# Reading a nanobody's interface with a DUF2867 protein, replacement by replacement

The starting design was a 115-residue nanobody, modelled with its three binding loops (CDR1, CDR2 and CDR3) against a helical stretch and the adjoining loop of a DUF2867 domain-containing protein from Actinoplanes. Every structure and every verdict on binding here was computed, not measured.

Target sequence, possibly a single domain of the protein: MTTVSEIDPAPALVTLADLTPVHYRESFTLPITSPSSALPITSPSSASPITSTSGVGPARTAEQWARLVLERAPWKARAQMLTAWTLLGIPLAPPWSRTQVLGWRIVRNTPAAIVLESRAALGITARLVFHTSGTHLTQVMLVRYDHRPGRLVWSRLAPGHRRFIRSLLSRL

Starting nanobody: EVQLVESGGGLVQAGESLRLSCAASGSISSFLVAGWYRQPPGKQREGVAAIFSDGEAGYAESVKGRFAISKANAKNTVYLQMNSLRPEDTAVYYCKVLSRYKPYWGQGTQVTVSS

A model of the two together, with the target as the first chain:
């Protein structure tokens, strides 16, 4: 049973996301404790937890966590996310590209942190961060309103988005 | 612009099979997900099955083991094989294809399963 906590975004992660100005922010964190969270070692697409380097935390990289949360979500949730994003006017990246996670463009990728970006035609630019500390996985969502409709749309979607992302994280 | 044409619907008896086809005017290898939705009489539209660009498929619990979704990229077509049909599968079936930019819907094909 995984406890997901809503927190204030860590200043270092806000800086890493490199979004200016920030009009909306949310962050959730959860413990990543025992090997029960490890990926199977037999999958052709799996990254081996045994090859972790010292100082970067647990066996999974931030990219592996982001893909577990988003690309390994239940099929209905993935279809809903993809559909909602296209209705917001986000031109999702091609699924065969290695520089994206579930259509979001990778703008920064280190073992401990990954930053994803999407830009919605309705006037929203979003940065989504996953960070792993070795004991916790932290998600940060930052939004900039580029045009007036973006603010109205996001203000109505944000409460549902917080419930949705908490639900995705709690499955870990 | 993508246009979707469903075919293969009809009237069948319980226990029989049907295969639905959805022909797309654009290449389906460039789509994020393609799927089938159905609207039973007097009810809301519900998701039945989807196939993602990597070939992974998902199914509603009510159809698991009886229905199979597939795609033929060379024919720009998505299929739904529906086996062991039941009266509760009676609905208008809609194809949906999601591009990187927007969803597209077909006009629907009627499936009626009599007891």
């Amino acid at each position: 049973m995984t406890t997901v906590s809503e927190i204030d975004p860590a200043p270092a992660l806000v800086t890493l996301a490199d979004l200016t100005p920030v009009h909306y922010r949310e962050s959730f964190t959860l413990p990543i404790t025992s090997p029960s969270s490890a990926l199977p070692i037999t999958s052709p697409s799996s990254a081996s937890p045994i090859t972790s380097t010292s100082g970067v935390g647990p066996a999974r990289t931030a990219e592996q966590w982001a893909r577990l949360v988003l690309e390994r979500a239940p099929w209905k949730a993935r279809a809903q996310m993809l559909t909602a994003w296209t209705l917001l006017g986000i031109p999702l990246a091609p699924p065969w590209s290695r520089t994206q996670v579930l259509g979001w463009r990778i703008v920064r990728n280190t073992p401990a942190a990954i930053v994803l970006e999407s830009r919605a035609a309705l006037g929203i630019t979003a940065r989504l961060v996953f960070h792993t500390s070795g004991t916790h996985l932290t998600q940060v969502m930052l939004v900039r309103y580029d045009h007036r409709p973006g603010r109205l749309v996001w203000s109505r979607l944000a409460p549902g988005h917080r419930r949705f992302i908490r639900s995705l994280l709690s499955r870990l | 612009e993508v246009q979707l044409v469903e075919s293969g619907g009809g009237l069948v008896q319980a226990g029989e099979s049907l295969r639905l086809s959805c022909a797309a005017s654009g290449s389906i290898s460039s789509f994020l997900v393609a799927g089938w939705y159905r609207q039973p009489p007097g009810k809301q539209r519900e998701g039945v099955a989807a196939i993602f660009s990597d070939g992974e498929a998902g199914y509603a619990e009510s159809v698991k083991g009886r229905f199979a979704i597939s795609k033929a990229n060379a024919k720009n077509t998505v299929y739904l094989q529906m086996n062991s049909l039941r009266p509760e599968d009676t609905a208008v079936y809609y194809c949906k294809v999601l591009s990187r930019y927007k969803p597209y819907w077909g006009q629907g094909t009627q499936v009626t399963v009599s007891s």

Numbering runs sequentially along each chain, rather than following an antibody scheme.

CDR2 covered one end of the site. The nanobody's Ala50 and Phe52 lay against the target's Trp75, and its Tyr59 made a backbone hydrogen bond to that residue. Phe52 also met the target's Arg78, which formed a salt bridge with the nanobody's Glu56.

CDR3 followed the helical stretch. Its Lys96 hydrogen-bonded to the target's Thr83, its Leu98 rested on Leu82, Thr83 and Thr86, and its Pro103 met Leu87. At the target's loop, the nanobody's Arg100 hydrogen-bonded to the backbone of Leu92 and lay along Pro94. Leu32 of CDR1 spanned the target's Leu82, Leu92 and Pro95, with Ser53 of CDR2 also touching Pro95.

A script chose the replacements, and each variant was built on the running best and compared with it.

## p.Gly58Lys

Against the target, the p.Gly58Lys variant was predicted to perform far worse than the running best, and it was dropped. Gly58 in CDR2 had only grazed the target's Trp75, yet with lysine there the nanobody could not be placed reliably at all. Glycine has no side chain, so a long, charged one may have lacked room beside the tryptophan.

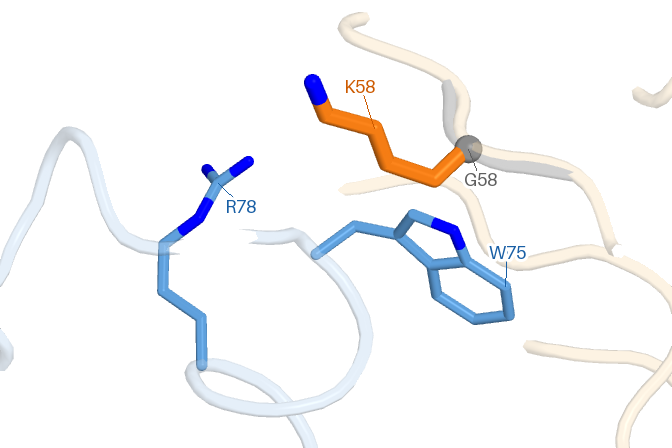
The p.Gly58Lys variant laid onto the earlier design's pose near Trp75 and Arg78, with the old residue in gray, the new side chain in orange and the target's residues in blue. These views use one predicted model apiece and draw its polar contacts as dashes; the text counts only contacts that most of the models share.

## p.Tyr59Lys and p.Tyr101Asn

The predicted effect of p.Tyr59Lys with p.Tyr101Asn on binding was strongly detrimental, so neither was kept. In CDR2, Tyr59's backbone hydrogen bond to the target's Trp75 gave way to a faint touch. In CDR3, position 101 skimmed the target's Thr86 both before and after, while the nanobody's Leu32 lost its contact with Leu82. A side chain can influence where its backbone sits, which might explain the missing bond, but either replacement could have caused the decline.

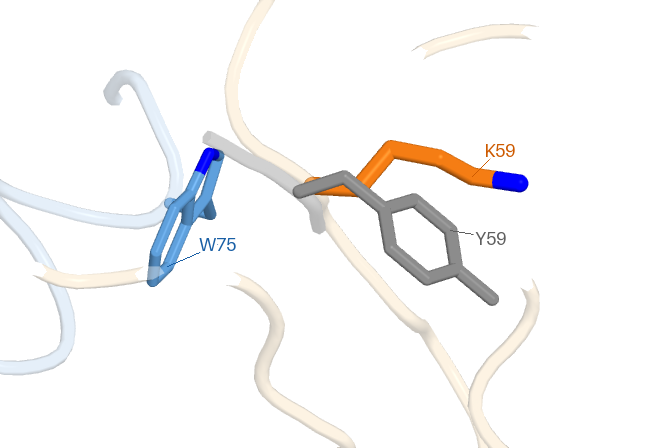
The p.Tyr59Lys replacement beside the target's Trp75.

## p.Arg100Trp

Per the model, p.Arg100Trp probably impaired recognition of the target severely, and it was discarded. Arg100 in CDR3 had reached the backbone of the target's Leu92 and lain against Pro94, whereas the tryptophan variant had no dependable pose. Arginine carries hydrogen-bond donors at the end of a flexible chain, and a broad, rigid ring likely could not reproduce that reach.

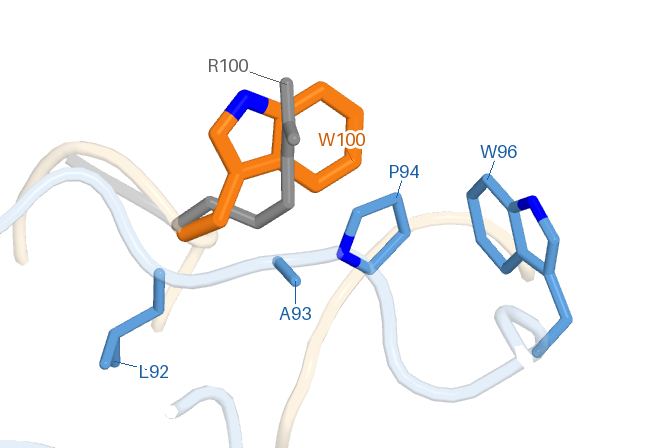
The p.Arg100Trp replacement with the target's Leu92, Ala93, Pro94 and Trp96.

## p.Leu98Ser

The p.Leu98Ser variant was predicted to fare much worse than the running best and went no further. Leu98 in CDR3 had covered the target's Leu82, Thr83 and Thr86, but serine only brushed Thr83. The nanobody's Val33 gained contact with Leu82, and its Lys96 and Pro103 settled against Thr83. These gains apparently could not replace a hydrophobic side chain covering the helix.

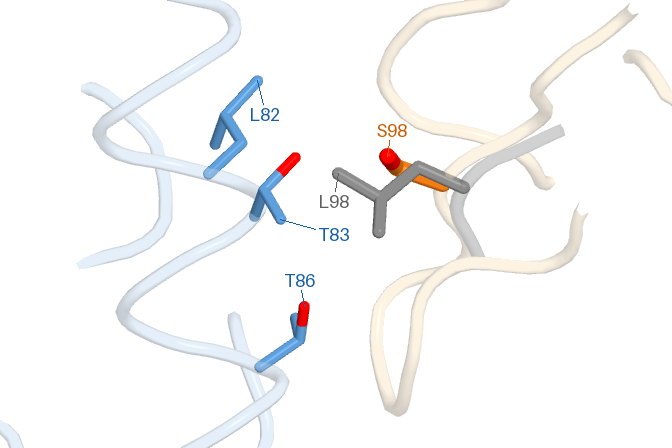
The p.Leu98Ser replacement opposite the target's Leu82, Thr83 and Thr86.

## p.Ser99Ala

The computed effect of p.Ser99Ala on binding was highly unfavorable, and serine stayed. Ser99 had made only marginal contact with the target's Thr86, yet removing its hydroxyl left the complex without a trustworthy pose. The contacts did not explain this, though the hydroxyl may have helped shape CDR3.

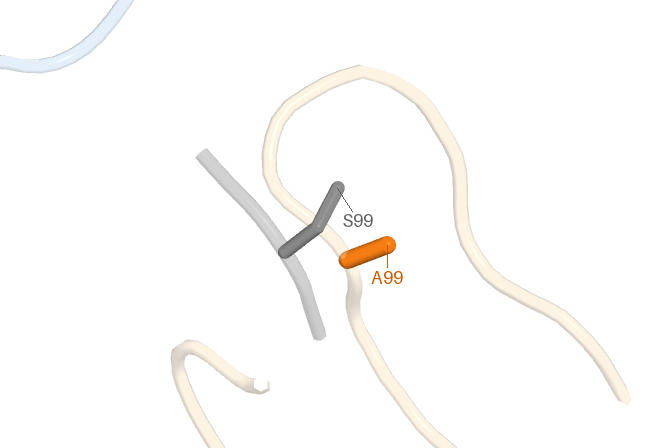
The p.Ser99Ala replacement, with no target residue close enough to be drawn.

## p.Arg100His and p.Tyr101His

In the model, p.Arg100His with p.Tyr101His probably weakened recognition greatly, and the pair was rejected. His100 merely grazed the target's Thr86 and Leu92, losing arginine's hydrogen bond and its contact with Pro94. His101, like the tyrosine, hardly met Thr86. The nanobody's Leu32 also came away from the target's Leu82, Leu92 and Pro95. A shorter side chain at position 100 plausibly loosened the hold on the target's loop, although the two histidines were not tested separately.

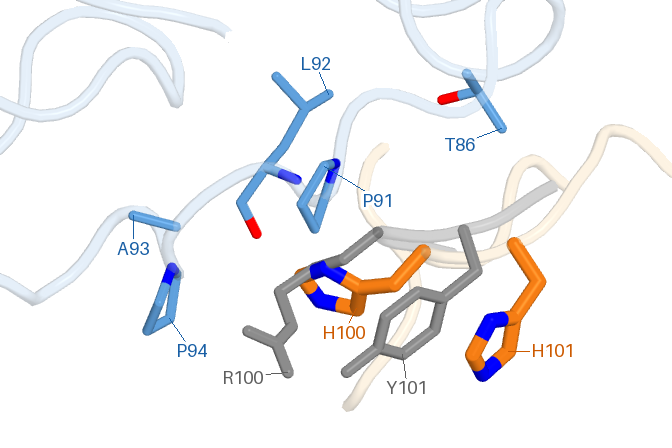
The p.Arg100His and p.Tyr101His replacements with the target's Thr86 and its loop from Pro91 to Pro94.

## p.Lys96Tyr

Against the target, the p.Lys96Tyr variant was expected to perform worse than the running best, and it was set aside. Tyrosine at this CDR3 position still hydrogen-bonded to the target's Thr83, so the contacts offered no clear explanation. Lysine's positive charge or flexibility may have contributed something beyond that bond.

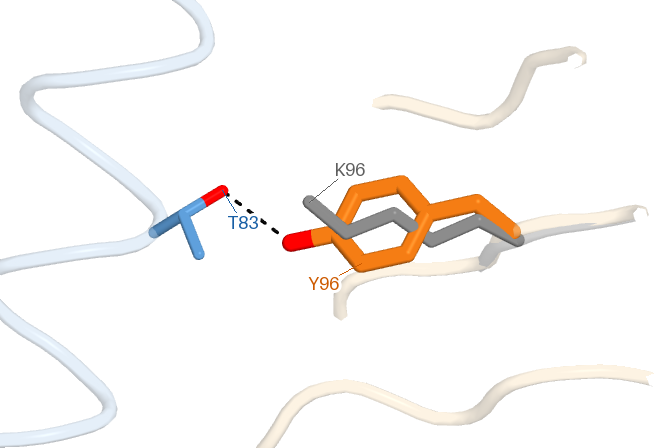
The p.Lys96Tyr replacement beside the target's Thr83.

## p.Ser29Pro

The predicted effect of p.Ser29Pro on binding was roughly neutral, and the running best was unchanged. Ser29 in CDR1 had lightly touched the target's Trp96, while proline made no lasting contact. The nanobody's Arg100 picked up the target's Ala93, and its Leu32 lost Leu92. This peripheral position seemed able to accommodate proline's restricted backbone.

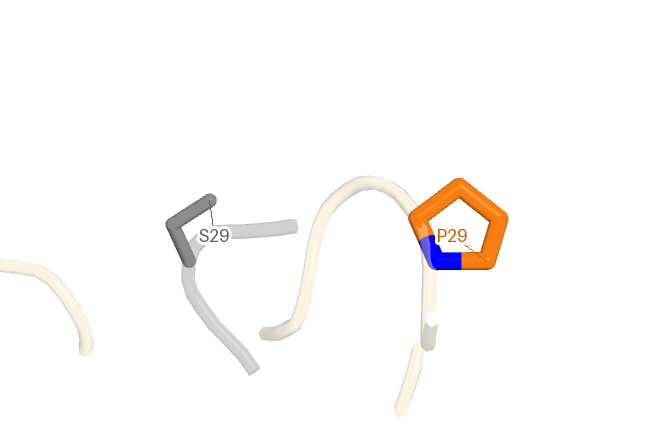
The p.Ser29Pro replacement, with the old binder laid onto the new pose and no target residue near enough to be drawn.

## p.Phe31Ser

Per the model, p.Phe31Ser probably enhanced recognition of the target, and the variant became the running best. Neither residue at this CDR1 position made consistent contact with the target, leaving the gain unexplained by the interface. Exchanging a bulky ring for a small polar group may have helped the loop settle.

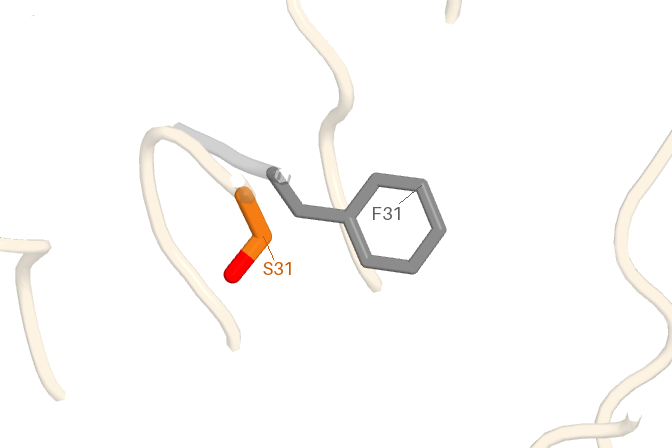
The p.Phe31Ser replacement, with no target residue within drawing range.

## p.Ala50Tyr and p.Gly58Leu

The variant combining p.Ala50Tyr and p.Gly58Leu was predicted to perform far worse than the running best and was abandoned. Ala50 had rested against the target's Trp75, with Gly58 just at its edge. With both CDR2 residues enlarged, no convincing pose emerged. Crowding around Trp75 would fit this result and the earlier lysine at position 58, but neither replacement could be blamed individually.

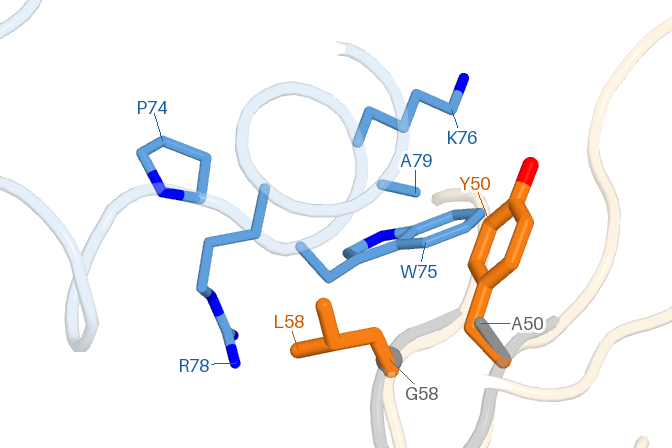
The p.Ala50Tyr and p.Gly58Leu variant laid onto the earlier design's pose, with the target's Pro74, Trp75, Lys76, Arg78 and Ala79.

## p.Glu56Asp

The modelled effect of p.Glu56Asp on binding was favorable, and it joined Ser31 in the running best. Both acids at this CDR2 position formed a salt bridge with the target's Arg78, so no new contact accounted for the improvement. Aspartate is one methylene shorter and may have held the same charge pair with less loss of flexibility.

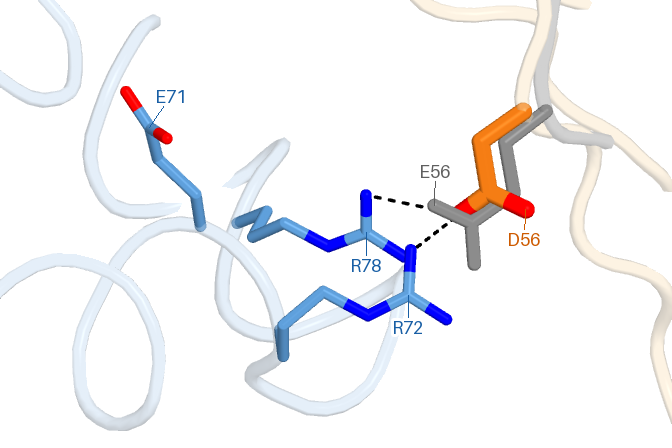
The p.Glu56Asp replacement with the target's Glu71, Arg72 and Arg78.

## p.Tyr59Phe

According to the model, p.Tyr59Phe probably left recognition of the target intact, and tyrosine was retained. Phenylalanine preserved the backbone hydrogen bond to the target's Trp75, suggesting that the hydroxyl was dispensable. Since that bond had vanished in the variant containing Lys59, an aromatic ring may have helped position this part of CDR2.

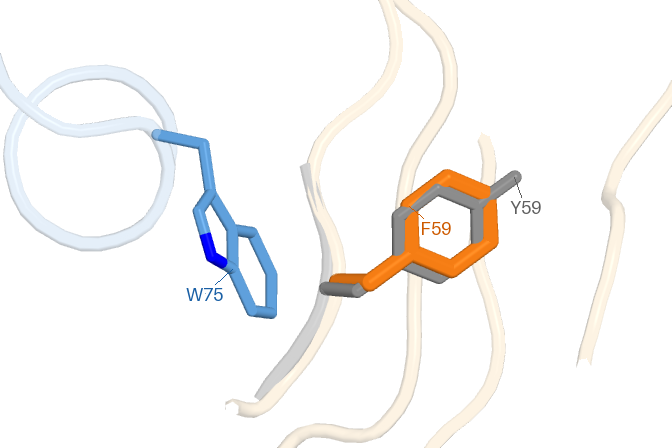
The p.Tyr59Phe replacement next to the target's Trp75.

## p.Phe52Tyr

Against the target, the p.Phe52Tyr variant was predicted to do far worse than the running best, and it was not kept. By this stage, Phe52 in CDR2 nestled among the target's Trp75, Arg78, Ala79 and Leu82. Tyrosine stayed against Trp75, Arg78 and Leu82 and added hydrogen bonds to the backbone of Trp75 and Ala79.

Those bonds would ordinarily look like a gain. However, helical backbone groups usually have partners already, and burying a hydroxyl costs it its contact with water. That cost, or a tighter squeeze, may have outweighed them.

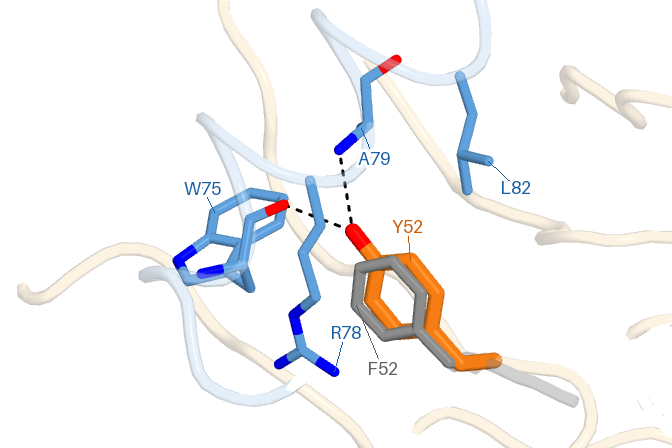
The p.Phe52Tyr replacement among the target's Trp75, Arg78, Ala79 and Leu82.

## p.Val33Met and p.Leu98Ile

The predicted effect of p.Val33Met with p.Leu98Ile on binding was beneficial, and both were carried forward. In CDR1, Val33 had scarcely reached the target's Leu82, whereas the longer methionine lay against Ala79. In CDR3, isoleucine kept leucine's contacts with the target's Leu82, Thr83 and Thr86.

The nanobody's Arg100 now also pressed against the target's Leu92 and formed a backbone-to-backbone hydrogen bond with it, while its Tyr101 met Pro91. Its Leu32 gave up Pro95, and its Phe52 gave up Ala79. A closer fit between CDR3 and the target's loop may have driven the gain, but the credit belonged to the pair.

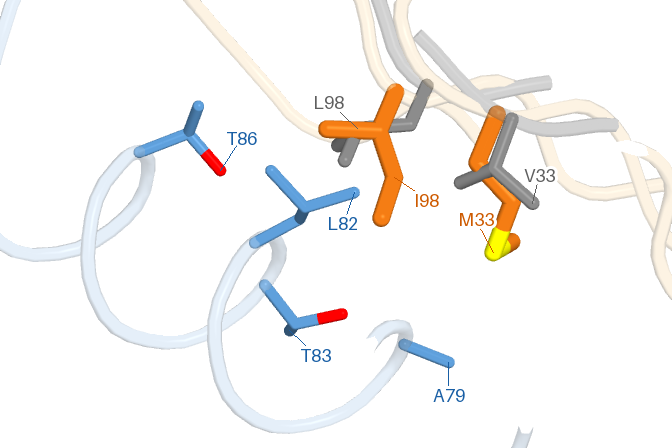
The p.Val33Met and p.Leu98Ile replacements with the target's Ala79, Leu82, Thr83 and Thr86.

## p.Ile98Leu and p.Lys102Arg

Per the model, p.Ile98Leu with p.Lys102Arg probably impaired recognition, so the running best stood. The restored leucine touched the same target residues as isoleucine, and position 102 in CDR3 remained at the fringe of Thr86. The nanobody's Phe52 regained the target's Ala79, but its Arg100 lost the backbone-to-backbone bond to Leu92 and its packing against Leu92 and Ala93. This hinted that isoleucine's branching helped position CDR3, although the accompanying arginine prevented a clean test.

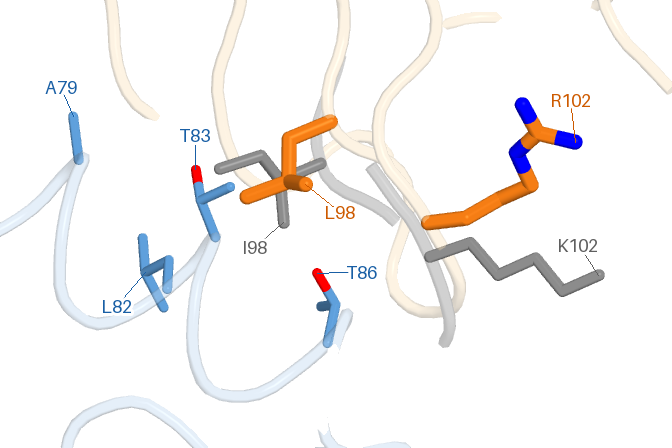
The p.Ile98Leu and p.Lys102Arg replacements with the target's Ala79, Leu82, Thr83 and Thr86.

## p.Lys96Arg

The p.Lys96Arg variant was predicted to perform on par with the running best, and lysine stayed. Arginine maintained the hydrogen bond to the target's Thr83. The nanobody's Asp54 gained a salt bridge with the target's Arg72, while its Ile98 and Pro103 lost contact with Thr86. Alongside the tyrosine result, this suggested a preference for a flexible, positively charged side chain at position 96.

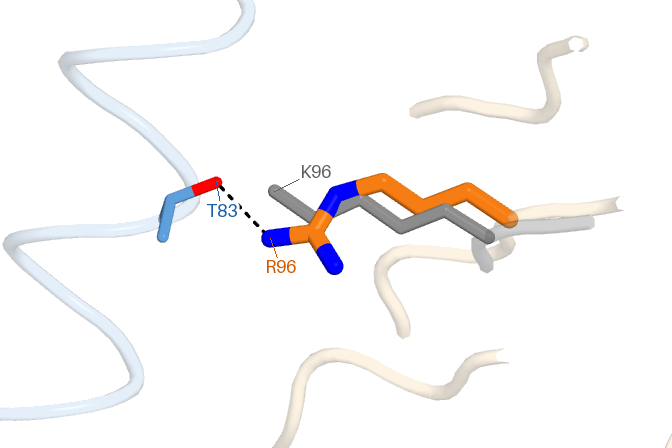
The p.Lys96Arg replacement facing the target's Thr83.

## The resulting design

The overall best carried p.Phe31Ser, p.Val33Met, p.Glu56Asp and p.Leu98Ile. It was predicted to bind far better than the starting nanobody, with a confidently modelled interface.

Final nanobody: EVQLVESGGGLVQAGESLRLSCAASGSISSSLMAGWYRQPPGKQREGVAAIFSDGDAGYAESVKGRFAISKANAKNTVYLQMNSLRPEDTAVYYCKVISRYKPYWGQGTQVTVSS

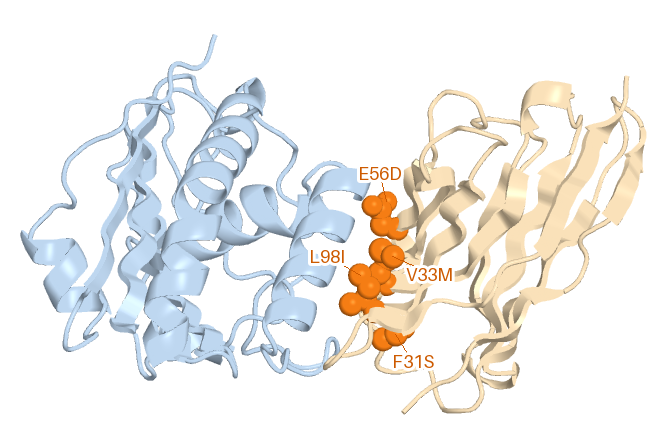
The whole final complex, with the target in pale blue, the nanobody in pale orange and the side chains that differ from the start as orange spheres.

## What this target wants from a binder

Around the target's Trp75 and Arg78, the predictions favored a close-fitting CDR2: small residues at 50 and 58, phenylalanine at 52, and either tyrosine or phenylalanine at 59. Position 56 supplied an acid for Arg78, with aspartate preferred to glutamate.

Along the target's Ala79 to Leu87, they favored hydrophobic coverage from the nanobody's Leu32, Pro103 and the pairing of Met33 with Ile98, together with lysine or arginine at 96 for Thr83. At the target's loop, they favored Arg100 bonding to the backbone of Leu92, with Tyr101 alongside Pro91. Serine was preferred at 31 and 99, despite little or no direct contact.

The predictions argued against adding bulk near the target's Trp75, placing a hydroxyl on the ring at 52, making 98 small and polar, or putting a ring at 96 or 100. Extra hydrogen bonds alone did not guarantee better predicted binding, and the favored replacements at contact positions kept the existing charge or hydrophobic character while adjusting length or shape.